The target was arsenate reductase (glutaredoxin) from Bacteriovoracales.

Target sequence: MKKAILIHNPRCSKSRGAKEILEEQGIEFDTIDYLKDGLKEKLLSHLPSLLGLTYKEMVREKEDVYKELGLSNKNPSDKEWIQILMKHPILIERPIFIYGERAVVARPSELVTSIL

Starting nanobody, numbered sequentially along the chain: EVQLVESGGGLVRAGGSLRLSCAASLRSSTLSKYLMGWFRQDPGKEREFVAAINWRNGRTSYPDSVKGRFTISKDNARNAVYLQMNNLKPEDTAVYYCAVTRINRGFVDAFAYWGQGTQVTVSS

A model of the two together, with the target as the first chain:
Amino acid sequence: MKKAILIHNPRCSKSRGAKEILEEQGIEFDTIDYLKDGLKEKLLSHLPSLLGLTYKEMVREKEDVYKELGLSNKNPSDKEWIQILMKHPILIERPIFIYGERAVVARPSELVTSIL
Amino acid sequence: EVQLVESGGGLVRAGGSLRLSCAASLRSSTLSKYLMGWFRQDPGKEREFVAAINWRNGRTSYPDSVKGRFTISKDNARNAVYLQMNNLKPEDTAVYYCAVTRINRGFVDAFAYWGQGTQVTVSS
């Protein structure tokens, strides 16, 4: 069985839509309420390779904390990014669907089907 | 950098059809890692997803509101996508925007490229 994880914010319409589509497709998946429970270091270390993106490309630049930390003018190391995202999970773009060795930022929600 | 030019908007009666076009200009000619798509927006509302196509494998995505009525397609030679809109309804009236983004990235405003928009008006 392929591992399936939805990094989920229940207050986000795109995240709710992604969950609904996966359920309609009959996909078994785990849900992580990342703002409530956080993301673990191991998962954060794998996200860039799963997505084919850098850490900077998977974060929300409009968040106040992004500006407060001056991230537009910095090049944090991978270890620094992981610590930033564990401390400030609001920075993470959502939803993210992980399916086996692939992941997608599902904006719009329908993109969850692109990696099935 | 990507430049997008939409065309094909206009006024049409309910039940009619329109075909929108969007041409992409890339300095590199590599669209194989990209999604292209269409969104629409009423004044004062958020953009609504309409259609997307994965350039590499041709897979398409649609919301339920347009399934069976709208078809997105691509033309590799022209680096263009088309949106065929059939059986148009007054609620399809909106400004339609072409967009392009990296495949696994999603259409996130900070990282997607957007066209200027083309008006579609469907009269009853």

All structures and binding effects described here were predicted by computation, and none was measured.

The first mutant was N104H+F111S, in CDR3. N104 had packed on target L51 and V104 and hydrogen-bonded to the L51 and V105 backbones, while F111 had rested on target E57 and E61. The pair yielded a binder predicted to grip less firmly than the start. H104 kept the V105 bond and L51 packing but bonded to target A103 instead of L51, and S111 made no lasting contact. Either change could have been responsible. The start remained the working design, the best so far and the parent of the next mutant.

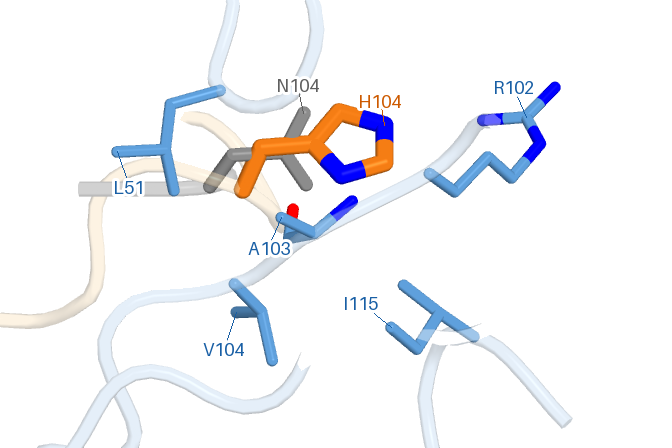
N104H beside target L51, A103 and V104, with the old side chain gray, the new one orange and target residues blue. The close-ups each come from a single predicted structure, whose polar contacts are dashed; the text goes by what most predictions agree on, which may be fewer bonds.

N104G+A110K removed the same asparagine side chain and lengthened A110, which had made no steady contact. Put simply, it made the binder stick much more tightly in the prediction, and it became the working design. G104 kept only the backbone bond to target V105, K110 formed a salt bridge with target E61, and binder N54 and N57 gained hydrogen bonds to the target S114 backbone. Glycine may have let the loop settle against the target strand while lysine supplied a complementary charge, though their contributions were not separated.

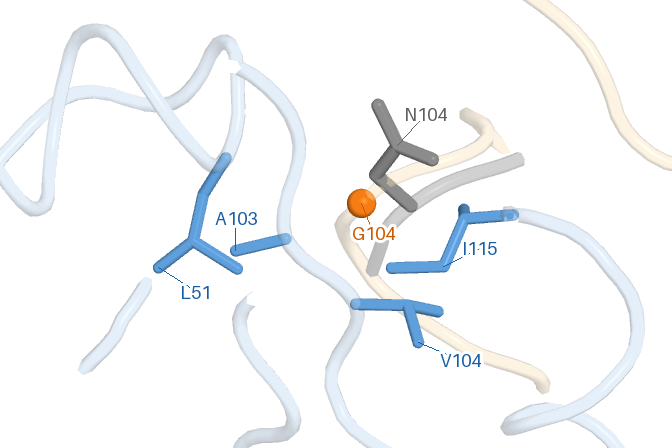
N104G near target L51, A103 and V104.

In S61N+I103L, the CDR2 serine had hydrogen-bonded to target T113 and the E110 backbone, and I103 had grazed target V104 and I115. The predicted result was a large regression from the working design. N61 kept the serine's contacts and L103 packed on target I115, but binder N57, T60 and R102 lost their links to target S114, T113 and E57. The altered side-chain shapes may have unsettled their neighbors.

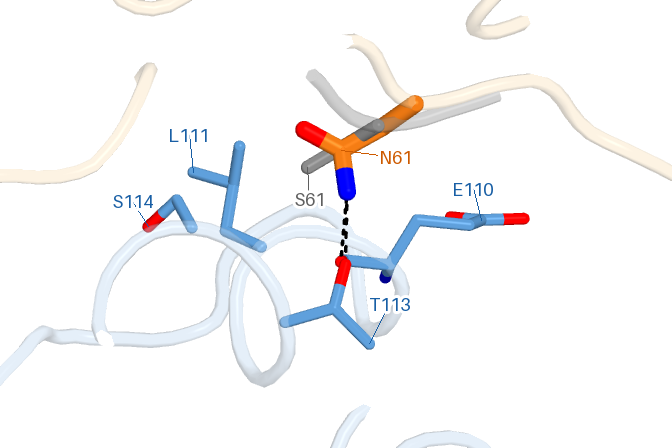
S61N near target E110, T113 and S114.

R56Y+G106N replaced an arginine lying near the like charge of target R102 and a glycine that brushed target V105, R107 and L111. This binder was predicted to grip far less firmly, and no reliable bound arrangement emerged. Easing the repulsion might have been expected to help, so one possibility was that position 106 lacked room for asparagine, but there were no contacts to check this against.

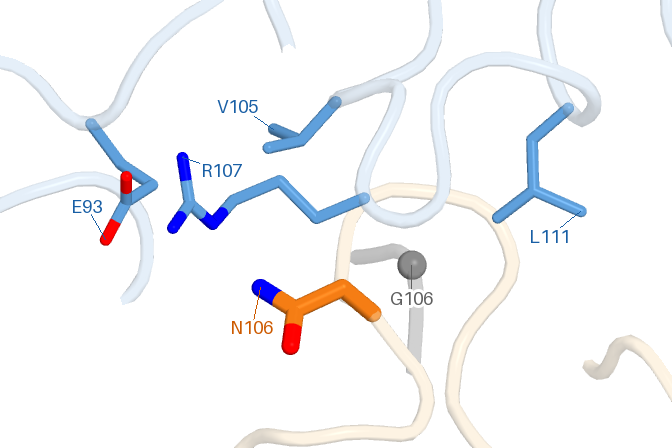
G106N near target V105, R107 and L111.

N54Q+T60W enlarged two CDR2 residues: N54 had bonded to the target S114 backbone, and T60 had bonded through its own backbone to target T113. The substitutions made the modelled binder stick much less tightly. Q54 kept its bond, but W60 hardly reached T113, binder N57 lost S114, and binder R59 came near the positive target R102. The extra bulk probably displaced CDR2 from the end of the target helix.

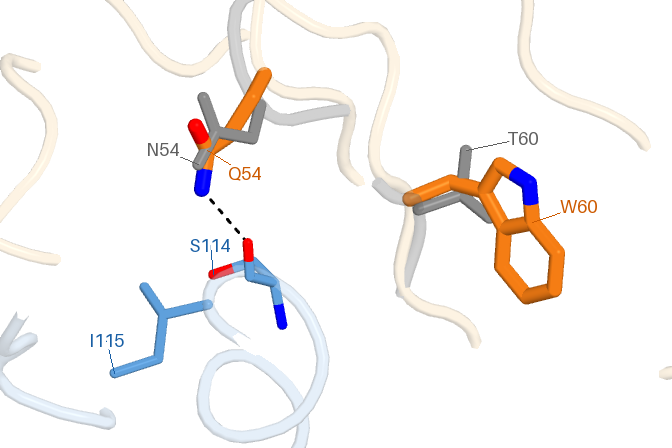
N54Q+T60W near target S114 and I115.

L35I+R105E came next. L35, in CDR1, had packed on target L111, and R105 had packed on target L53 and bonded to the E57 backbone. The computed outcome was a regression. I35 only skimmed L111 and S114, while E105 kept L53 but lost the E57 bond. Branching closer to the backbone may have shortened the hydrophobic reach at 35, and glutamate seemed a poor partner for an acidic patch.

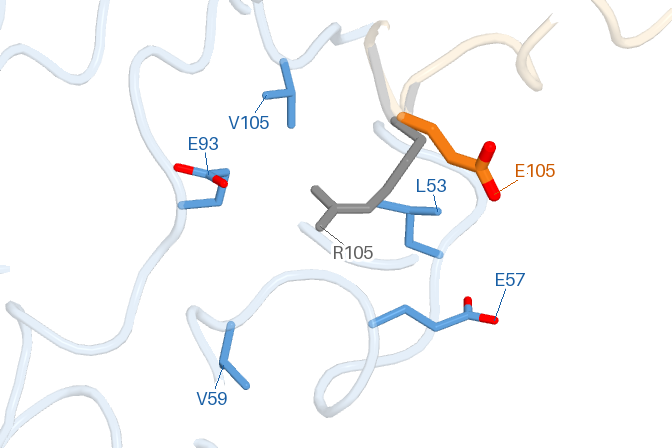
R105E near target L53, E57 and E93.

L35F+R105F put aromatic rings at the same two positions, in place of the leucine on target L111 and the arginine on target L53 and E57. It yielded a binder expected to grip less firmly than the working design. F35 packed on target V104, L111 and S114, and F105 on L53 and E57, but the bonds from binder T60 to T113 and binder R102 to E57 disappeared. Broader packing apparently did not repay the lost polar contacts.

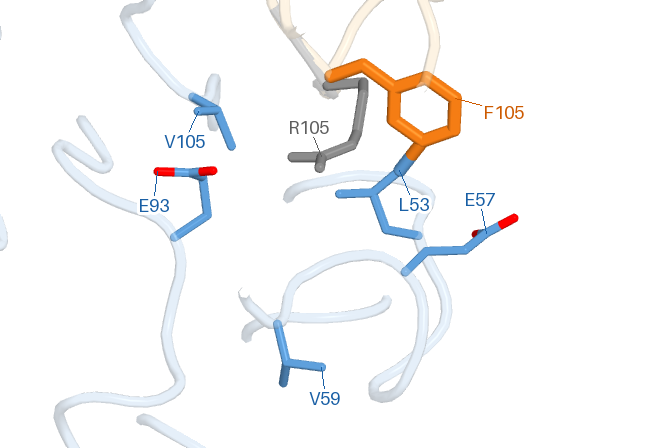
R105F near target L53, E57 and V59.

S61D+G104S changed the serine bonded to target E110 and T113 and the glycine paired with the target V105 backbone. Put simply, the binder was predicted to stick far less tightly. D61 lost the E110 backbone bond and set a negative charge beside that glutamate. S104 gained contact with target L51, yet binder N57, R59 and T60 lost contacts around target T113 and S114. Repulsion at 61 or crowding at 104 could have loosened CDR2.

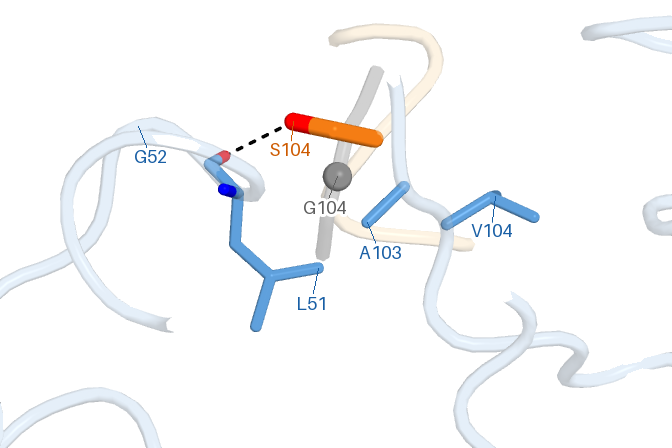
G104S near target L51, A103 and V104.

In I103R+F107T, the isoleucine had lightly touched target V104 and I115, and F107 had packed on target P108 and L111 while pairing with the target R107 backbone. The prediction was a severe regression, with no dependable placement on the target. A charge beside hydrophobic residues and the removal of a packed ring were both plausible causes.

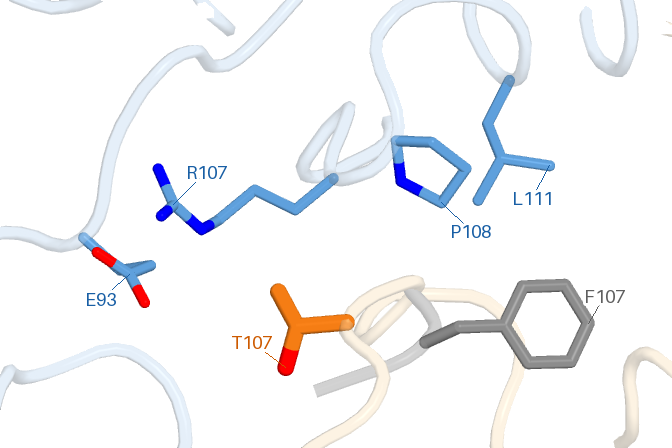
F107T near target R107, P108 and L111.

G104N+V108D restored the original asparagine at the backbone pairing with target V105 and replaced a valine packed on target R107. The resulting binder gripped much less firmly in the model. N104 touched target L51 and A103, binder N54 lost its S114 bond, and D108 lay near target E93. Although an acid might have seemed suited to R107, repulsion from E93 probably added to any cost of giving up the glycine.

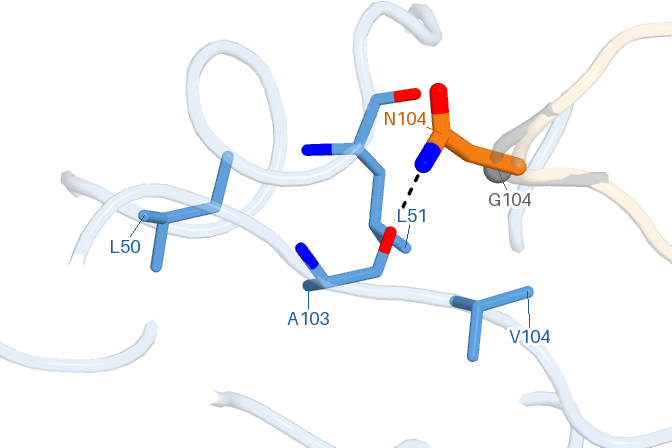
G104N near target L51, A103 and V104.

R102T+F107D replaced the binder arginine salt-bridged to target E57 and the ring lying on target P108 and L111. It made the binder stick far less tightly, by prediction. T102 had no stable partner, and D107 sat near the like charge of target E93, its backbone now paired with target V105 instead of R107. The binder shifted and shed CDR2 contacts, suggesting that the salt bridge, the ring or both had held it in register.

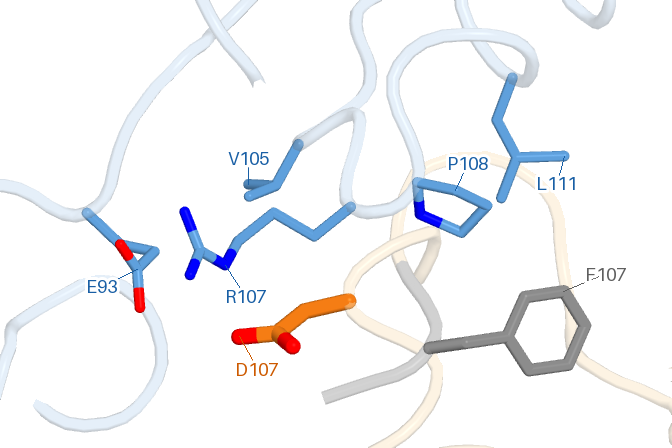
F107D near target E93, V105, R107 and P108.

S28T+G104N combined a change at a CDR1 serine that had no steady contact with another replacement of the glycine facing target V105. The computed result was a large step back from the working design. T28 also stayed off the target. N104 again reached target L51 and A103, while binder N57, R59 and T60 lost contacts with target S114 and T113. Position 104 was therefore the likelier cause: its side chain appeared to gain local contacts at CDR2's expense.

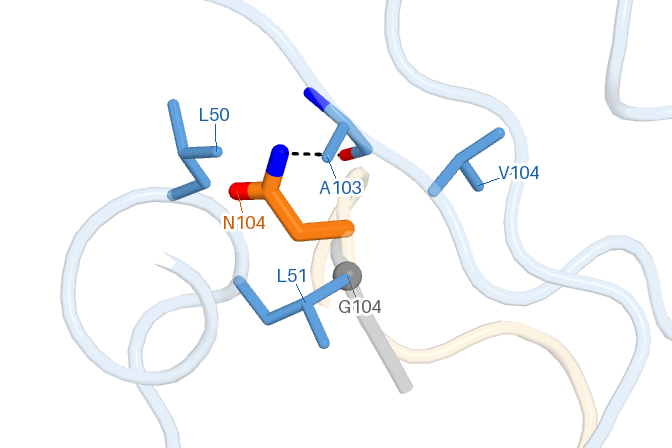
G104N near target L50, L51 and A103.

In N54M+R102K, the asparagine had bonded to the target S114 backbone and the arginine had bridged to target E57. The pair yielded a far weaker predicted grip. M54 packed on S114 without the hydrogen bond, K102 found no steady partner, and binder N57 and T60 lost their bonds too. Positive charge alone did not preserve the bridge, which may have needed arginine's longer reach and broad guanidinium group.

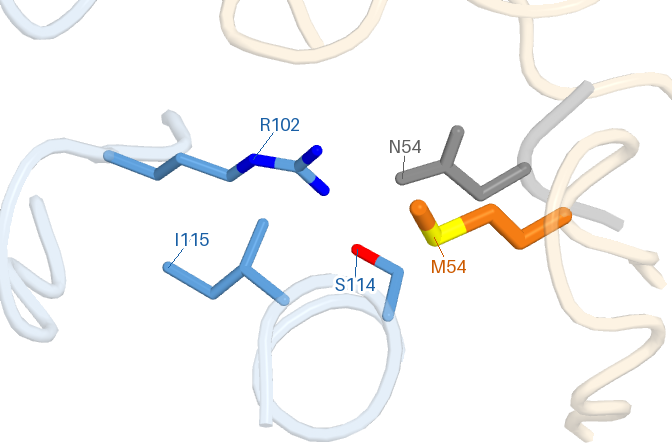
N54M near target R102, S114 and I115.

G104T+F107K altered the residues paired with the backbones of target V105 and R107, the phenylalanine having also covered target P108 and L111. Put simply, the binder was expected to stick much less tightly, and it could not be placed with confidence. A branched side chain probably fitted poorly at 104, and lysine offered no flat hydrophobic face at 107, though neither idea could be checked.

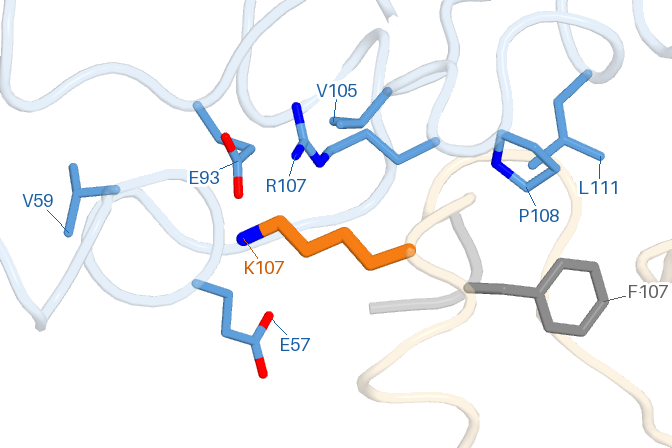
F107K near target E93, R107, P108 and L111.

R59S+R105Y replaced two arginines. R59 had packed on target S114 and L116 and bonded to the L116 backbone, and R105 had engaged target L53 and E57. The prediction showed a regression. Y105 packed on both its predecessor's partners and hydrogen-bonded to E57, but S59 no longer reached L116, and binder N57 lost its S114 bond. Shortening 59 or removing the charge at 105 could each have explained the decline.

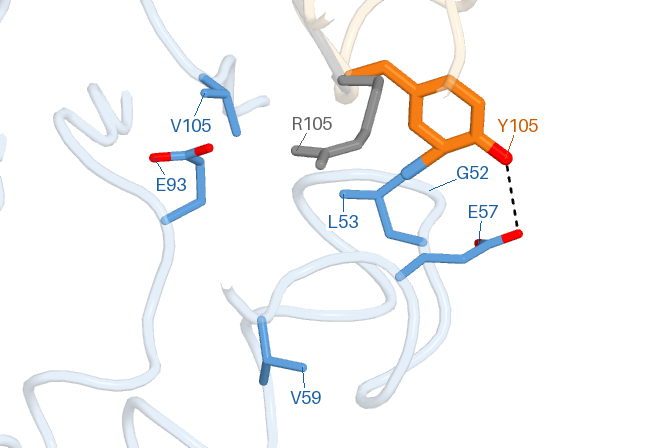
R105Y near target L53, E57 and V59.

G104V+G106S added side chains to the glycine paired with target V105 and to the one brushing target V105, R107 and L111. It yielded a binder predicted to grip far less firmly, with no trustworthy bound structure. Together with the earlier mutants at these positions, this suggested that the loop needed glycine's small size or backbone freedom.

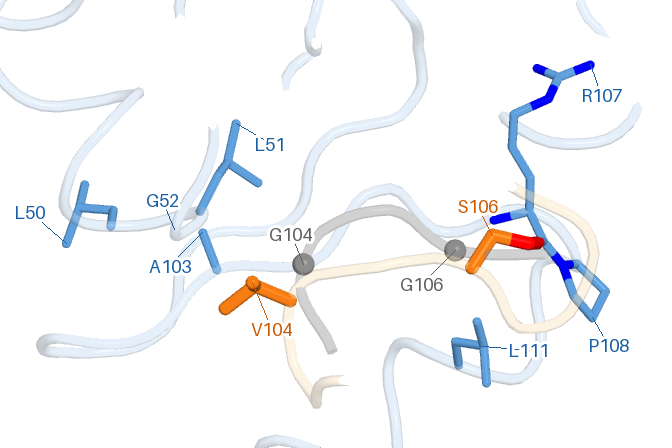
G104V+G106S near target L51, A103, R107 and L111.

In V108T+F111G, the valine had packed on target R107, and F111 by then only grazed target E61. The substitutions made the binder stick more tightly in the prediction and were carried forward. T108 packed on target E93 as well as R107. G111 made no steady contact, but binder D109 gained a salt bridge with target K62, and binder R105 and K110 gained packing on target E57 and E61. Threonine may have suited the charged surroundings, and dropping an underused ring may have let its neighbors approach, though neither was tested alone.

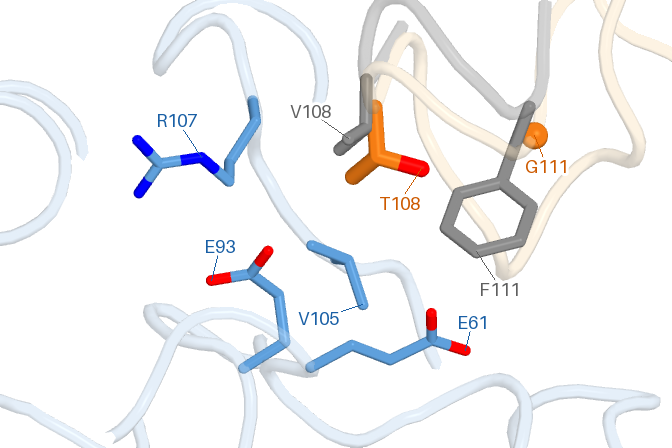
V108T+F111G near target E61, E93 and R107.

That mutant was the best design overall. It carried N104G+V108T+A110K+F111G, was predicted to bind far better than the start, and had a confidently modelled interface.

Final sequence: EVQLVESGGGLVRAGGSLRLSCAASLRSSTLSKYLMGWFRQDPGKEREFVAAINWRNGRTSYPDSVKGRFTISKDNARNAVYLQMNNLKPEDTAVYYCAVTRIGRGFTDKGAYWGQGTQVTVSS

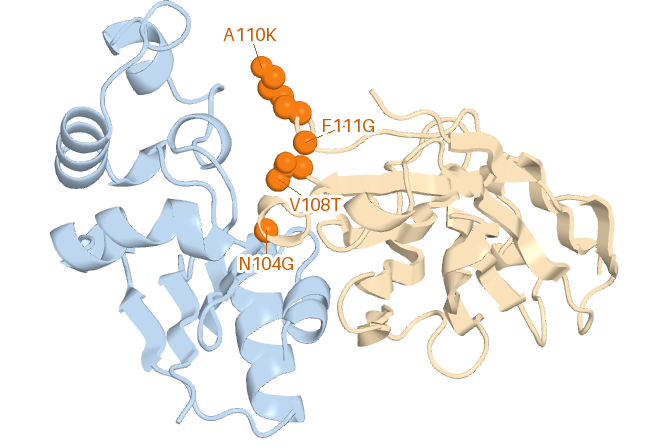
The whole final complex, with the target pale blue, the binder pale orange and side chains that differ from the start as orange spheres.

Allowing that substitutions were always made in pairs, the predictions favored a CDR3 lying close along target V105 and R107, with glycine at binder 104 and 106. They favored hydrophobic cover for target P108 and L111 from binder F107, L35 and framework F49. Charge was best matched by arginines at binder 102 and 105 for target E57, lysine at 110 for target E61 and aspartate at 109 for target K62, accompanied by a small neutral polar residue at 108 and glycine at 111. Around target E110, T113 and S114, they favored the compact hydrogen-bonding residues N54, N57, T60 and S61 of CDR2, with binder R59 long enough to reach target L116.

The predictions disfavored side chains at binder 104 or 106, loss of the ring at 107, added bulk in CDR2, and acids facing target E57, E93 or E110. New local contacts did not improve predicted binding when they came with the loss of CDR2's hydrogen bonds.